The nanobody covered a mixed surface on a cysteine methyltransferase from Planctomycetia: a largely nonpolar patch formed by helices, a neighbouring loop bearing a tyrosine, a histidine and consecutive prolines, and some arginines. CDR3 made most of the contacts, with help from CDR2 and the framework.

Target sequence: MSQLPRTDRKASHSEQPASGTLIQDAVTTAVMKLREGEVVSFGDIARKAGHPRAARAAGAILSKSGDSLPWWRVVYANGHLPPCNPSLQAERLMSEGVQLRGFRVLASPQGRFRSSQSKTDS

Starting nanobody: QVQLVESGGGLVQAGGSLRLSCAASGRTSSLKIMGWFRQAPGKEREFVAAIALSDGNTYYADSVKGRFTISRDNAKNTVYLQMNSLKPEDTAVYYCAAVNMIFIELDDEDDYDYWGQGTQVTVSS

Predicted starting complex, target first:
Amino acid sequence: MSQLPRTDRKASHSEQPASGTLIQDAVTTAVMKLREGEVVSFGDIARKAGHPRAARAAGAILSKSGDSLPWWRVVYANGHLPPCNPSLQAERLMSEGVQLRGFRVLASPQGRFRSSQSKTDS
Amino acid sequence: QVQLVESGGGLVQAGGSLRLSCAASGRTSSLKIMGWFRQAPGKEREFVAAIALSDGNTYYADSVKGRFTISRDNAKNTVYLQMNSLKPEDTAVYYCAAVNMIFIELDDEDDYDYWGQGTQVTVSS
């Protein structure tokens, strides 16, 4: 039995190359992990992907993904929706329990915009 | 290749107003976002405002919202920053910035490709 666990090596290596394939895979993985009602920024995705300076690359990947990735869960850091299809994005976010005012996220169940209060005026 | 040239800076008393201009020249048809950053002495450069050139939607830092207005003139390839109710804390060098992409961190200077040389705004008390 010489098959010691090499099982973790590809997950444990910290690689920070300029390769678009490595960044693309990492961004895709980070976005796929976003849950319903979890809203983050492009910079948050870059950090989650292990490439904190790749927010612009993350944005480019999401713009090409179509609905293969939950792109609507990614917004600007201040909560504003990008001027691509903000009506569709807002509709999807509201269906996931996200509070918006116009095209700006105010609060979400999870992620960057999570309220520190338990509930609003219920 | 895009060049950005700011103008309109100067000295103004607190409570006063200034209008900054940023004229873009060169290959401007590919620009998607233009905006303003500022840097006070001894501080990091910070986001002020941005405008999406396709539909005119505007975005502001919280510190300037309600006092500053960014706008554009499509025919002149120029964006403006109208600064009202100026405070001493608004004293800074103001930089125009631009980029060919929409999906960026609007407040991250590293996501902008083109930069002007800056114009000084000084607000006296």
């Amino acid at each position: 039995m010489s098959q010691l666990p090499r099982t973790d090596r590809k997950a444990s290596h910290s690689e920070q190359p300029a390769s678009g394939t490595l960044i693309q895979d990492a961004v895709t993985t980070a976005v796929m992990k976003l849950r319903e009602g979890e809203v983050v920024s492009f910079g948050d995705i870059a950090r989650k992907a292990g490439h904190p300076r790749a927010a612009r690359a993350a944005g480019a990947i999401l713009s090409k993904s179509g609905d293969s990735l939950p792109w609507w869960r990614v917004v600007y850091a201040n909560g504003h929706l990008p001027p691509c299809n903000p009506s569709l994005q807002a509709e999807r976010l509201m269906s996931e329990g996200v509070q918006l005012r116009g095209f700006r996220v105010l609060a979400s169940p999870q992620g960057r915009f999570r309220s520190s209060q338990s509930k609003t005026d219920s | 290749q895009v060049q950005l040239v700011e103008s309109g800076g100067g000295l103004v008393q607190a409570g006063g107003s200034l209008r900054l201009s940023c004229a873009a020249s060169g290959r401007t048809s590919s620009l998607k976002i233009m905006g303003w950053f500022r840097q006070a002495p001894g501080k990091e450069r910070e986001f002020v405002a941005a405008i999406a050139l396709s539909d005119g939607n505007t975005y502001y830092a919280d510190s300037v919202k309600g006092r500053f207005t960014i706008s554009r003139d499509n025919a002149k390839n120029t964006v403006y920053l109208q600064m009202n109710s100026l405070k001493p804390e608004d004293t800074a060098v103001y930089y125009c910035a631009a980029v060919n992409m929409i999906f960026i961190e609007l407040d991250d200077e590293d996501d902008y490709d083109y930069w002007g040389q800056g114009t000084q705004v000084t607000v006296s008390s």

Every structure here was modelled, and every binding outcome is a prediction from the modelled interface, not a measurement. Residues are numbered sequentially along each chain, not by an antibody scheme. Each mutant was made from the current lead, initially the starting nanobody.

## Mutant 1: Tyr59→Leu, Phe103→Thr, Glu105→Ile

In CDR2, Tyr59 lay against target Tyr76 and His80. In CDR3, Phe103 sat among target Phe42, Gly59, Ser63, Pro82 and Cys84, while Glu105 hydrogen-bonded to target Ser41 and the Gly43 backbone. Together, the changes were predicted to disfavor binding strongly. No reliable pose emerged, plausibly because aromatic packing and hydrogen bonds were removed at once.

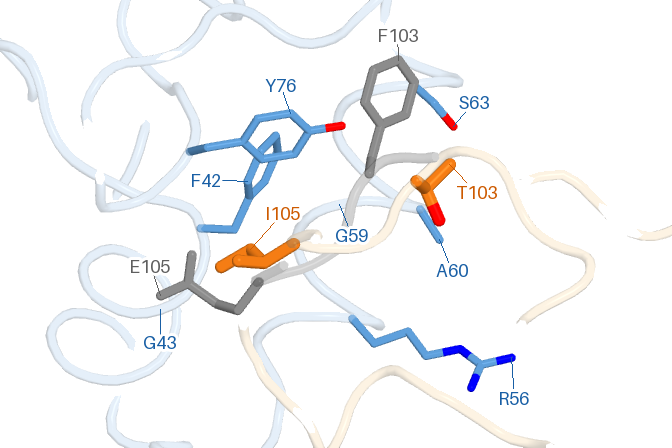
Glu105→Ile and Phe103→Thr are laid onto the earlier pose near target Phe42, Gly43 and Ser63, with old side chains gray, new ones orange and target residues blue. Each close-up shows one of several predicted models, with close polar atoms joined by dashes; the text follows the consensus of the predictions, so the two can differ.

## Mutant 2: Ile102→Gly

Ile102 of CDR3 made a backbone hydrogen bond to target Tyr76 and rested on Pro82 and Pro83. Judged against the current lead, the mutant's predicted hold was looser. Glycine kept the backbone bond but lost the prolines, and binder Glu105 lost its bond to target Ser41. The side chain probably helped to seat the loop.

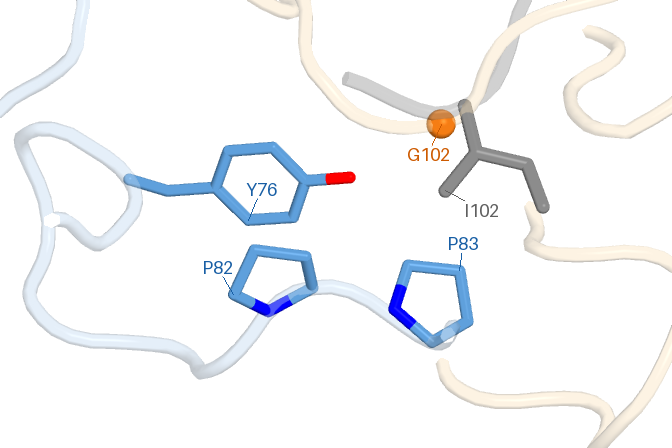
Ile102→Gly is shown with target Tyr76, Pro82 and Pro83.

## Mutant 3: Met101→Glu, Glu105→Leu

In CDR3, Met101 leaned on target Arg56 and Ala60, and Glu105 bonded to target Ser41 and Gly43. The pair appeared highly detrimental to modelled binding. The nanobody could not be placed with confidence. Leucine cannot make glutamate's side-chain hydrogen bonds, a likely cost, though neither change was tested alone.

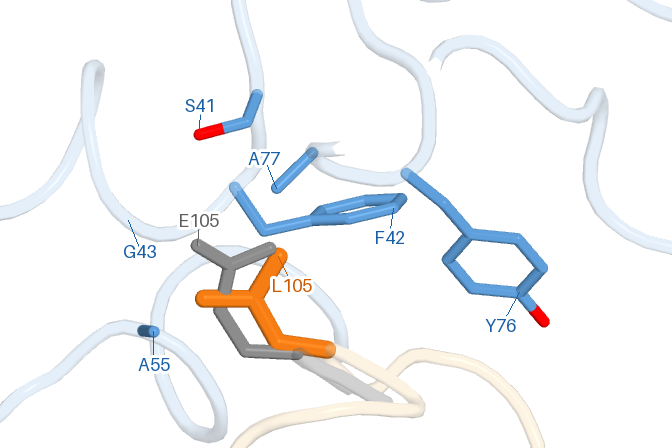
Glu105→Leu is laid onto the earlier pose beside target Ser41, Phe42 and Gly43.

## Mutant 4: Phe103→Ile

The binder's Phe103 ring occupied the pocket between target Phe42, Gly59, Ser63, Pro82 and Cys84. Predicted binding by the isoleucine mutant trailed far behind that of the current lead. It had no dependable pose. Hydrophobicity alone seemed insufficient here, as a shorter, branched side chain probably cannot fill the space of a flat ring.

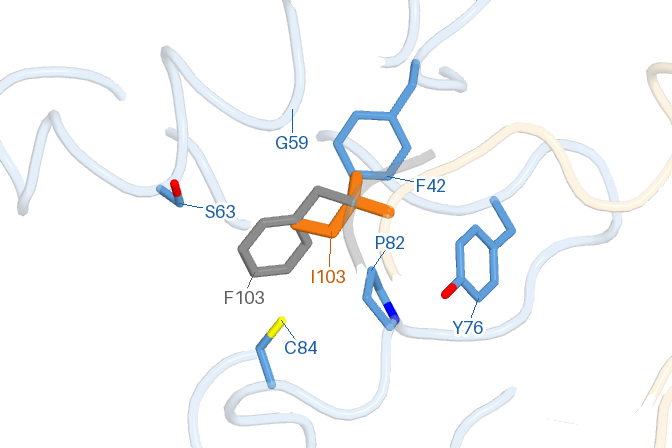
Phe103→Ile is shown among target Phe42, Gly59, Ser63 and Cys84.

## Mutant 5: Asp107→Thr

Asp107 of CDR3 only grazed target Ala77. In the mutant, predicted recognition of the target was intact but no better. Threonine made the same glancing contact, suggesting that the charge mattered little, and the change was not kept.

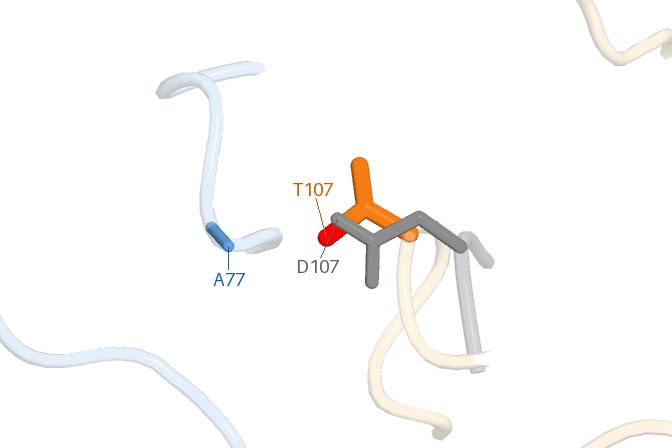
Asp107→Thr is shown beside target Ala77.

## Mutant 6: Ile102→Val, Ile104→Gln

Binder Ile102 rested on target Pro82 and Pro83, whereas its CDR3 neighbour Ile104 merely brushed target Phe42 and Tyr76. These changes were predicted to disfavor binding. Valine kept the backbone bond to Tyr76 and the Pro83 contact but lost Pro82, and glutamine remained marginal. Reduced nonpolar packing at either position could have been responsible.

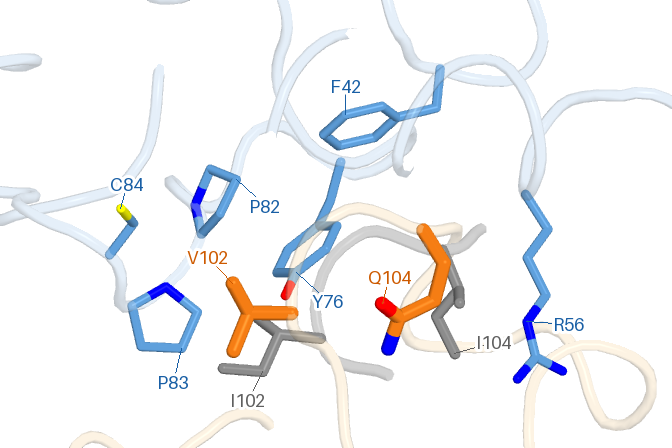
Ile102→Val and Ile104→Gln are shown with target Phe42, Tyr76, Pro82 and Pro83.

## Mutant 7: Ile104→Phe

Binder Ile104, in faint contact with target Phe42 and Tyr76, was now changed alone. Against the current lead, the mutant's computed hold was much firmer. Phenylalanine packed against Tyr76, and binder Tyr59 gained a hydrogen bond to the backbone of target Leu81. The ring probably reached an aromatic surface that isoleucine had left underused. This mutant became the current lead.

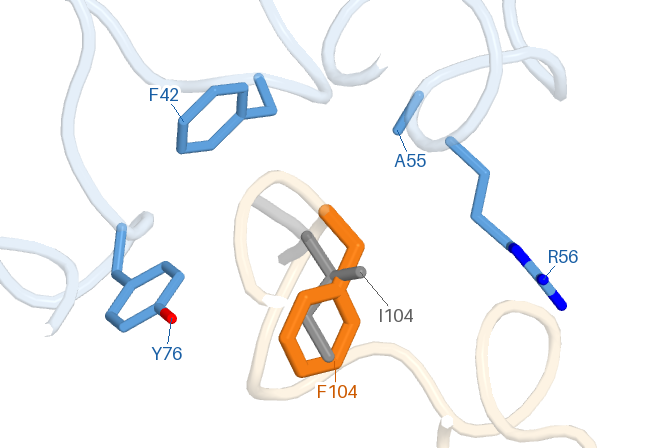
Ile104→Phe is shown near target Phe42 and Tyr76, with the old binder laid onto the new pose.

## Mutant 8: Glu105→His

In the new lead, binder Glu105 hydrogen-bonded to the backbone of target Phe42, Gly43 and Ala77. Histidine appeared severely detrimental to predicted binding. No convincing pose remained. A carboxylate can accept hydrogen bonds from several backbone amides at once, an arrangement that an imidazole probably could not reproduce.

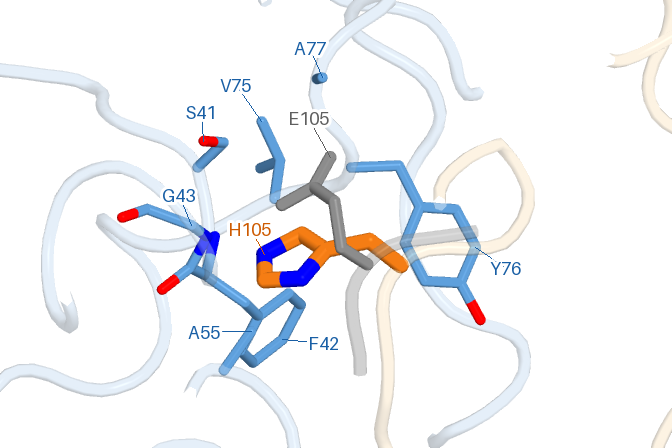
Glu105→His is laid onto the earlier pose near target Phe42, Gly43 and Ala77.

## Mutant 9: Met101→Thr, Phe103→Trp

Binder Met101 lay against target Arg56, and Phe103 sat in its pocket, which now included target Leu62. Predicted binding by this mutant surpassed that of the current lead. Threonine still met Arg56, and tryptophan kept the pocket contacts except Pro82, although binder Tyr59 lost its bond to target Leu81. The larger ring may have filled the pocket better, but its contribution cannot be separated from threonine's. Both changes were carried forward.

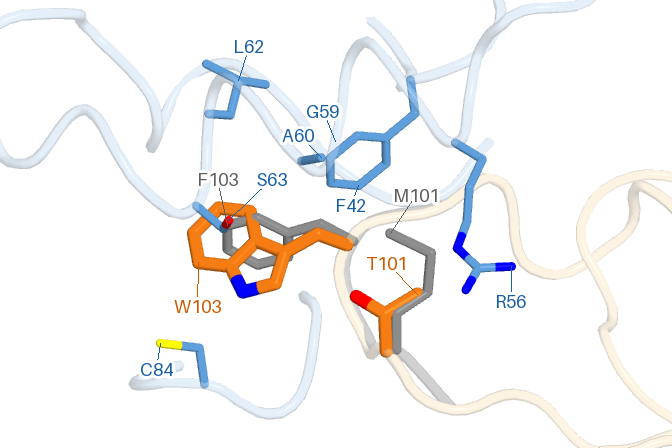
Phe103→Trp and Met101→Thr are shown with target Phe42, Arg56, Leu62 and Cys84.

## Mutant 10: Trp103→Tyr, Asp110→Tyr, Asp113→Thr

In CDR3, Trp103 filled the pocket, while Asp110 and Asp113 formed salt bridges with target Arg53 and Arg56, respectively. In the mutant, modelled recognition was poorer. Tyr103 did not reach target Leu62, Tyr110 found no stable partner, and Thr113 hydrogen-bonded to Arg56. The smaller ring, the lost charge pairs or both may have contributed.

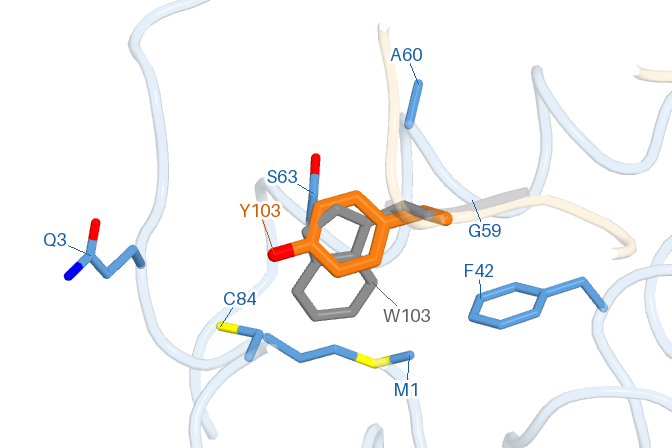
Trp103→Tyr is shown among target Phe42, Gly59, Ser63 and Cys84.

## Mutant 11: Ile102→Gly, Trp103→Phe, Phe104→Met

Along CDR3, Ile102 touched target Pro83 and Cys84, Trp103 occupied the pocket, and Phe104 lay on target Tyr76. Changing this stretch was predicted to disfavor binding heavily. The model gave no trustworthy placement. Phenylalanine had served at 103 before, so I suspect the cumulative loss of packing along the loop.

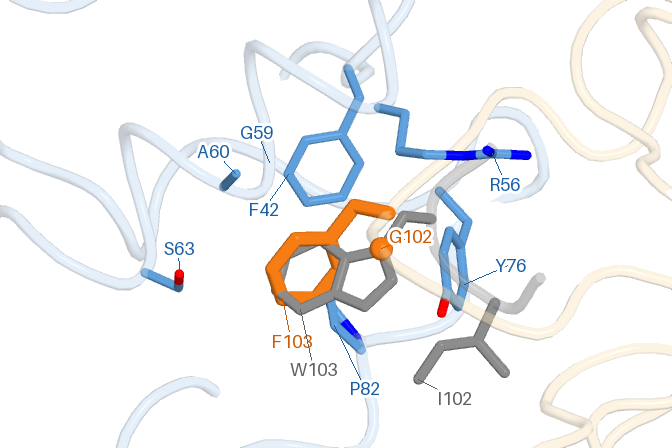
Trp103→Phe and Ile102→Gly are shown with target Phe42, Ser63, Tyr76 and Pro82.

## Mutant 12: Val99→Gln, Thr101→Arg

Both CDR3 residues were near target Arg56, with Val99 skimming it and Thr101 pressed against it. Relative to the current lead, the mutant's predicted hold was far looser. Its pose was uncertain. An arginine beside Arg56 could bring both repulsion and crowding, although the glutamine may also have mattered.

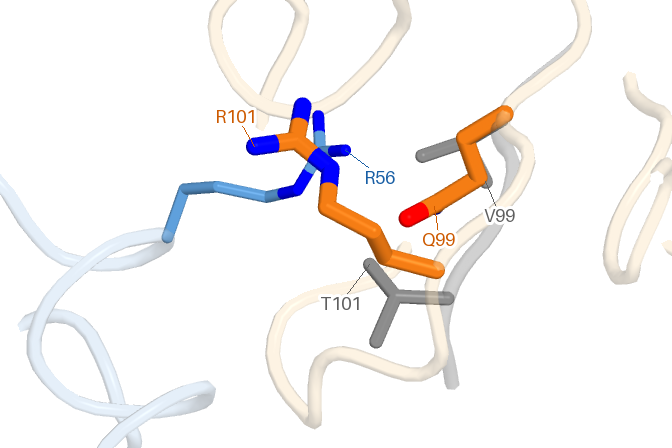
Thr101→Arg and Val99→Gln are laid onto the earlier pose beside target Arg56.

## Mutant 13: Asn57→Tyr

Asn57 of CDR2 scarcely reached target Pro83. Tyrosine appeared very detrimental to computed binding. Yet it lay against target Tyr76 and His80 and hydrogen-bonded to Asn78, and binder Lys65 no longer sat close to the like charge of target Arg104. These contacts do not explain the result.

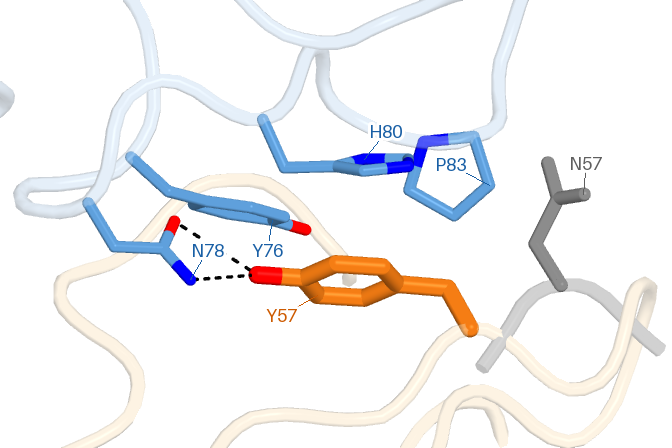
Asn57→Tyr is shown with target Tyr76, Asn78, His80 and Pro83.

## Mutant 14: Leu106→Phe

Leu106 of CDR3 rested on target Tyr76. Predicted binding by the phenylalanine mutant fell far short of the current lead's. The ring kept Tyr76 and added target Asn78 and His80, so lost contact was not an evident cause. It may have crowded a surface already used by binder Tyr59.

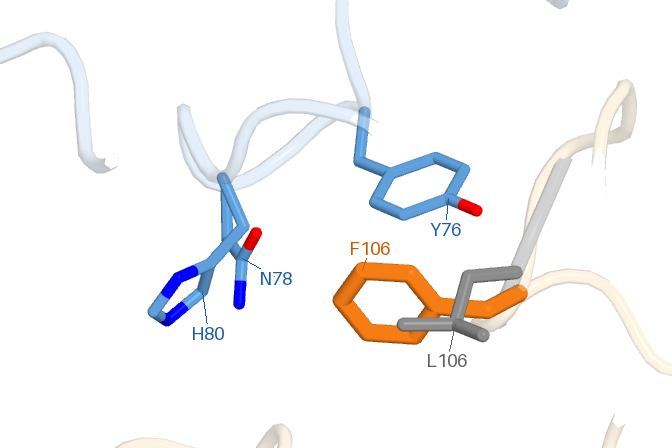
Leu106→Phe is shown against target Tyr76, Asn78 and His80.

## Mutant 15: Thr58→Asp, Asp113→Leu

Thr58 of CDR2 lightly touched target His80, and Asp113 of CDR3 paired with target Arg56. Predicted recognition in the mutant was essentially unchanged. Asp58 made no lasting contact, while Leu113 lay along Arg56, perhaps trading a salt bridge for comparable packing. Neither change was kept.

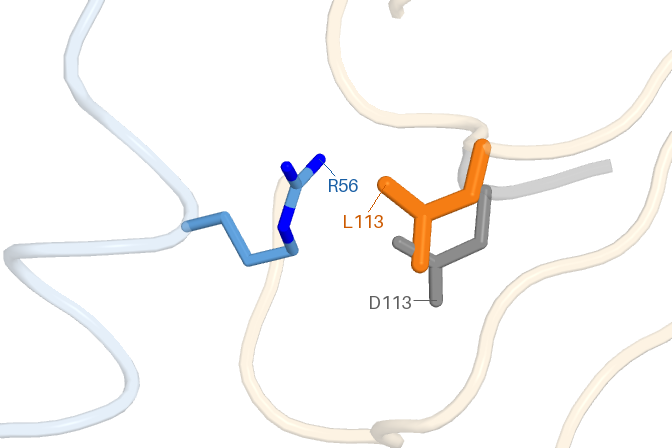
Asp113→Leu is shown beside target Arg56.

## Mutant 16: Asp55→Glu, Tyr59→Phe, Asp111→Trp

In CDR2, Asp55 grazed target Pro83 and Tyr59 lay on target Tyr76 and His80. Asp111 of CDR3 held target Arg56 through packing and a backbone hydrogen bond. The combination was predicted to disfavor binding greatly. Binder Glu55 and Asn57 settled on Pro83 and Phe59 kept the ring contacts, but Trp111 left Arg56 for target Phe42 and Ala55. Binder Thr101 also lost Arg56, and Trp103 lost target Leu62, suggesting that CDR3 had been displaced.

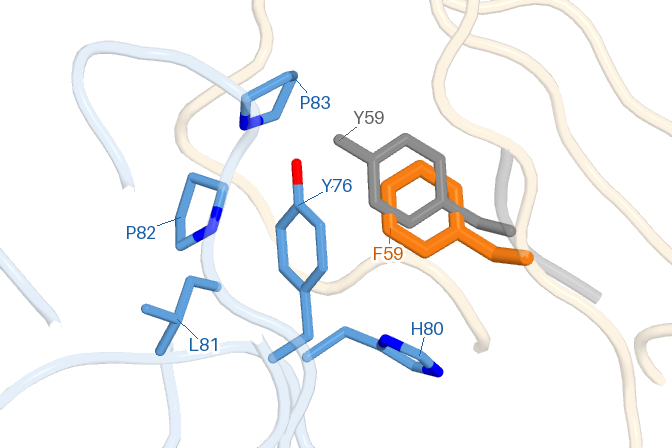
Tyr59→Phe is shown with target Tyr76, His80 and Leu81.

## Mutant 17: Ser54→Arg, Asn57→Ile, Ile102→Val

In CDR2, Ser54 had no consistent partner and Asn57 just reached target Pro83, while Ile102 of CDR3 lay on target Pro83 and Cys84. Judged against the current lead, the mutant's modelled hold was firmer. Ile57 packed against Pro83, Val102 preserved isoleucine's contacts, and Arg54 only brushed Pro83 and Cys84. Binder Tyr59 regained its bond to target Leu81, and Trp103 reached target Trp71. Better nonpolar cover of the proline is a plausible reason, though no change was isolated. All three were kept.

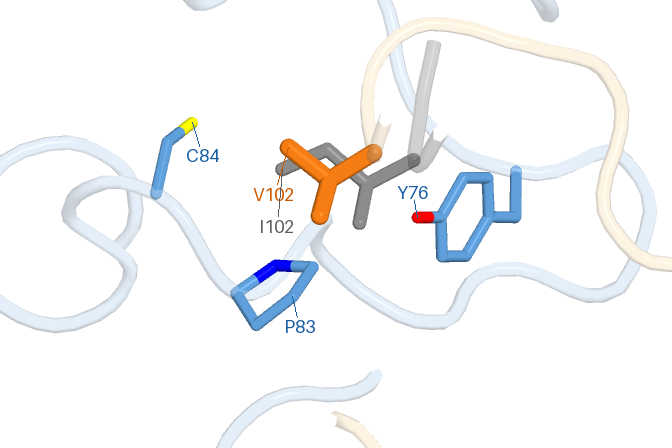
Ile102→Val is shown with target Tyr76, Pro83 and Cys84.

## Mutant 18: Tyr59→Asp, Asn100→Trp, Asp111→Gln

Binder Tyr59 engaged target Tyr76, His80 and Leu81, while in CDR3 both Asn100 and the Asp111 backbone hydrogen-bonded to target Arg56. The changes appeared sharply detrimental to predicted binding. No credible pose was found, perhaps because the aromatic packing and the polar network around Arg56 were disturbed together.

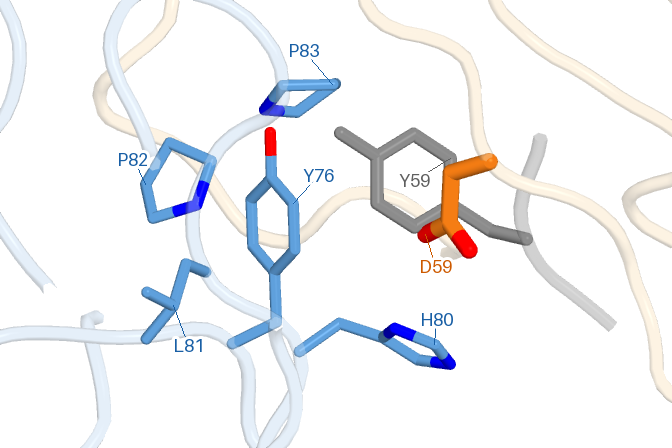
Tyr59→Asp is shown near target Tyr76, His80 and Leu81.

## What the target wants

The best design was mutant 17, which was predicted to bind far better than the starting nanobody. It carried Ser54→Arg, Asn57→Ile, Met101→Thr, Ile102→Val, Phe103→Trp and Ile104→Phe.

Final sequence: QVQLVESGGGLVQAGGSLRLSCAASGRTSSLKIMGWFRQAPGKEREFVAAIALRDGITYYADSVKGRFTISRDNAKNTVYLQMNSLKPEDTAVYYCAAVNTVWFELDDEDDYDYWGQGTQVTVSS

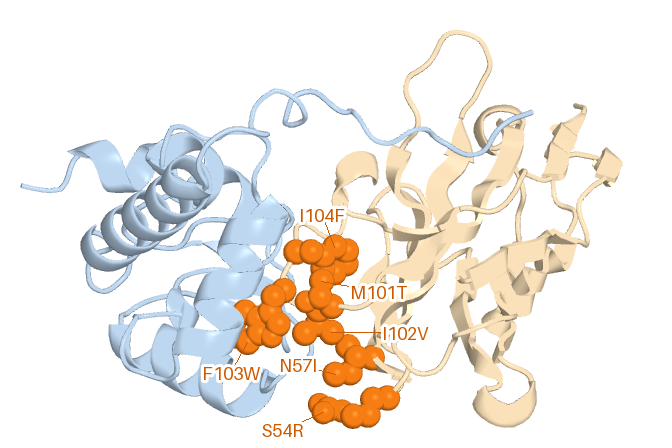
The whole final complex is shown with the target pale blue, the binder pale orange and the side chains that differ from the start as orange spheres.

The predictions favored an interface built on binder positions 102 to 105. At 102, a branched nonpolar residue covered target Pro83 while its backbone bonded to Tyr76. Position 103 called for a large aromatic, tryptophan in the best design, in the pocket around target Phe42, Gly59 and Cys84. Phenylalanine at 104, against target Tyr76, gave the clearest gain from a single change. Glutamate at 105 supplied hydrogen bonds to the target backbone, and every mutant that replaced it fared much worse.

Around that core, the favored binder kept Tyr59 and Leu106 on target Tyr76, placed Ile57 on target Pro83, and met target Arg56 with small polar or acidic residues at 100, 101 and 111. Binder positions 58, 107 and 113 seemed more forgiving.

The predictions argued against glycine at binder position 102, losing the ring at 103, and adding aromatics at 57 or 106, even where these made new contacts. Less certainly, since those changes came in combinations, they also argued against bringing positive charge or bulky rings up to target Arg56.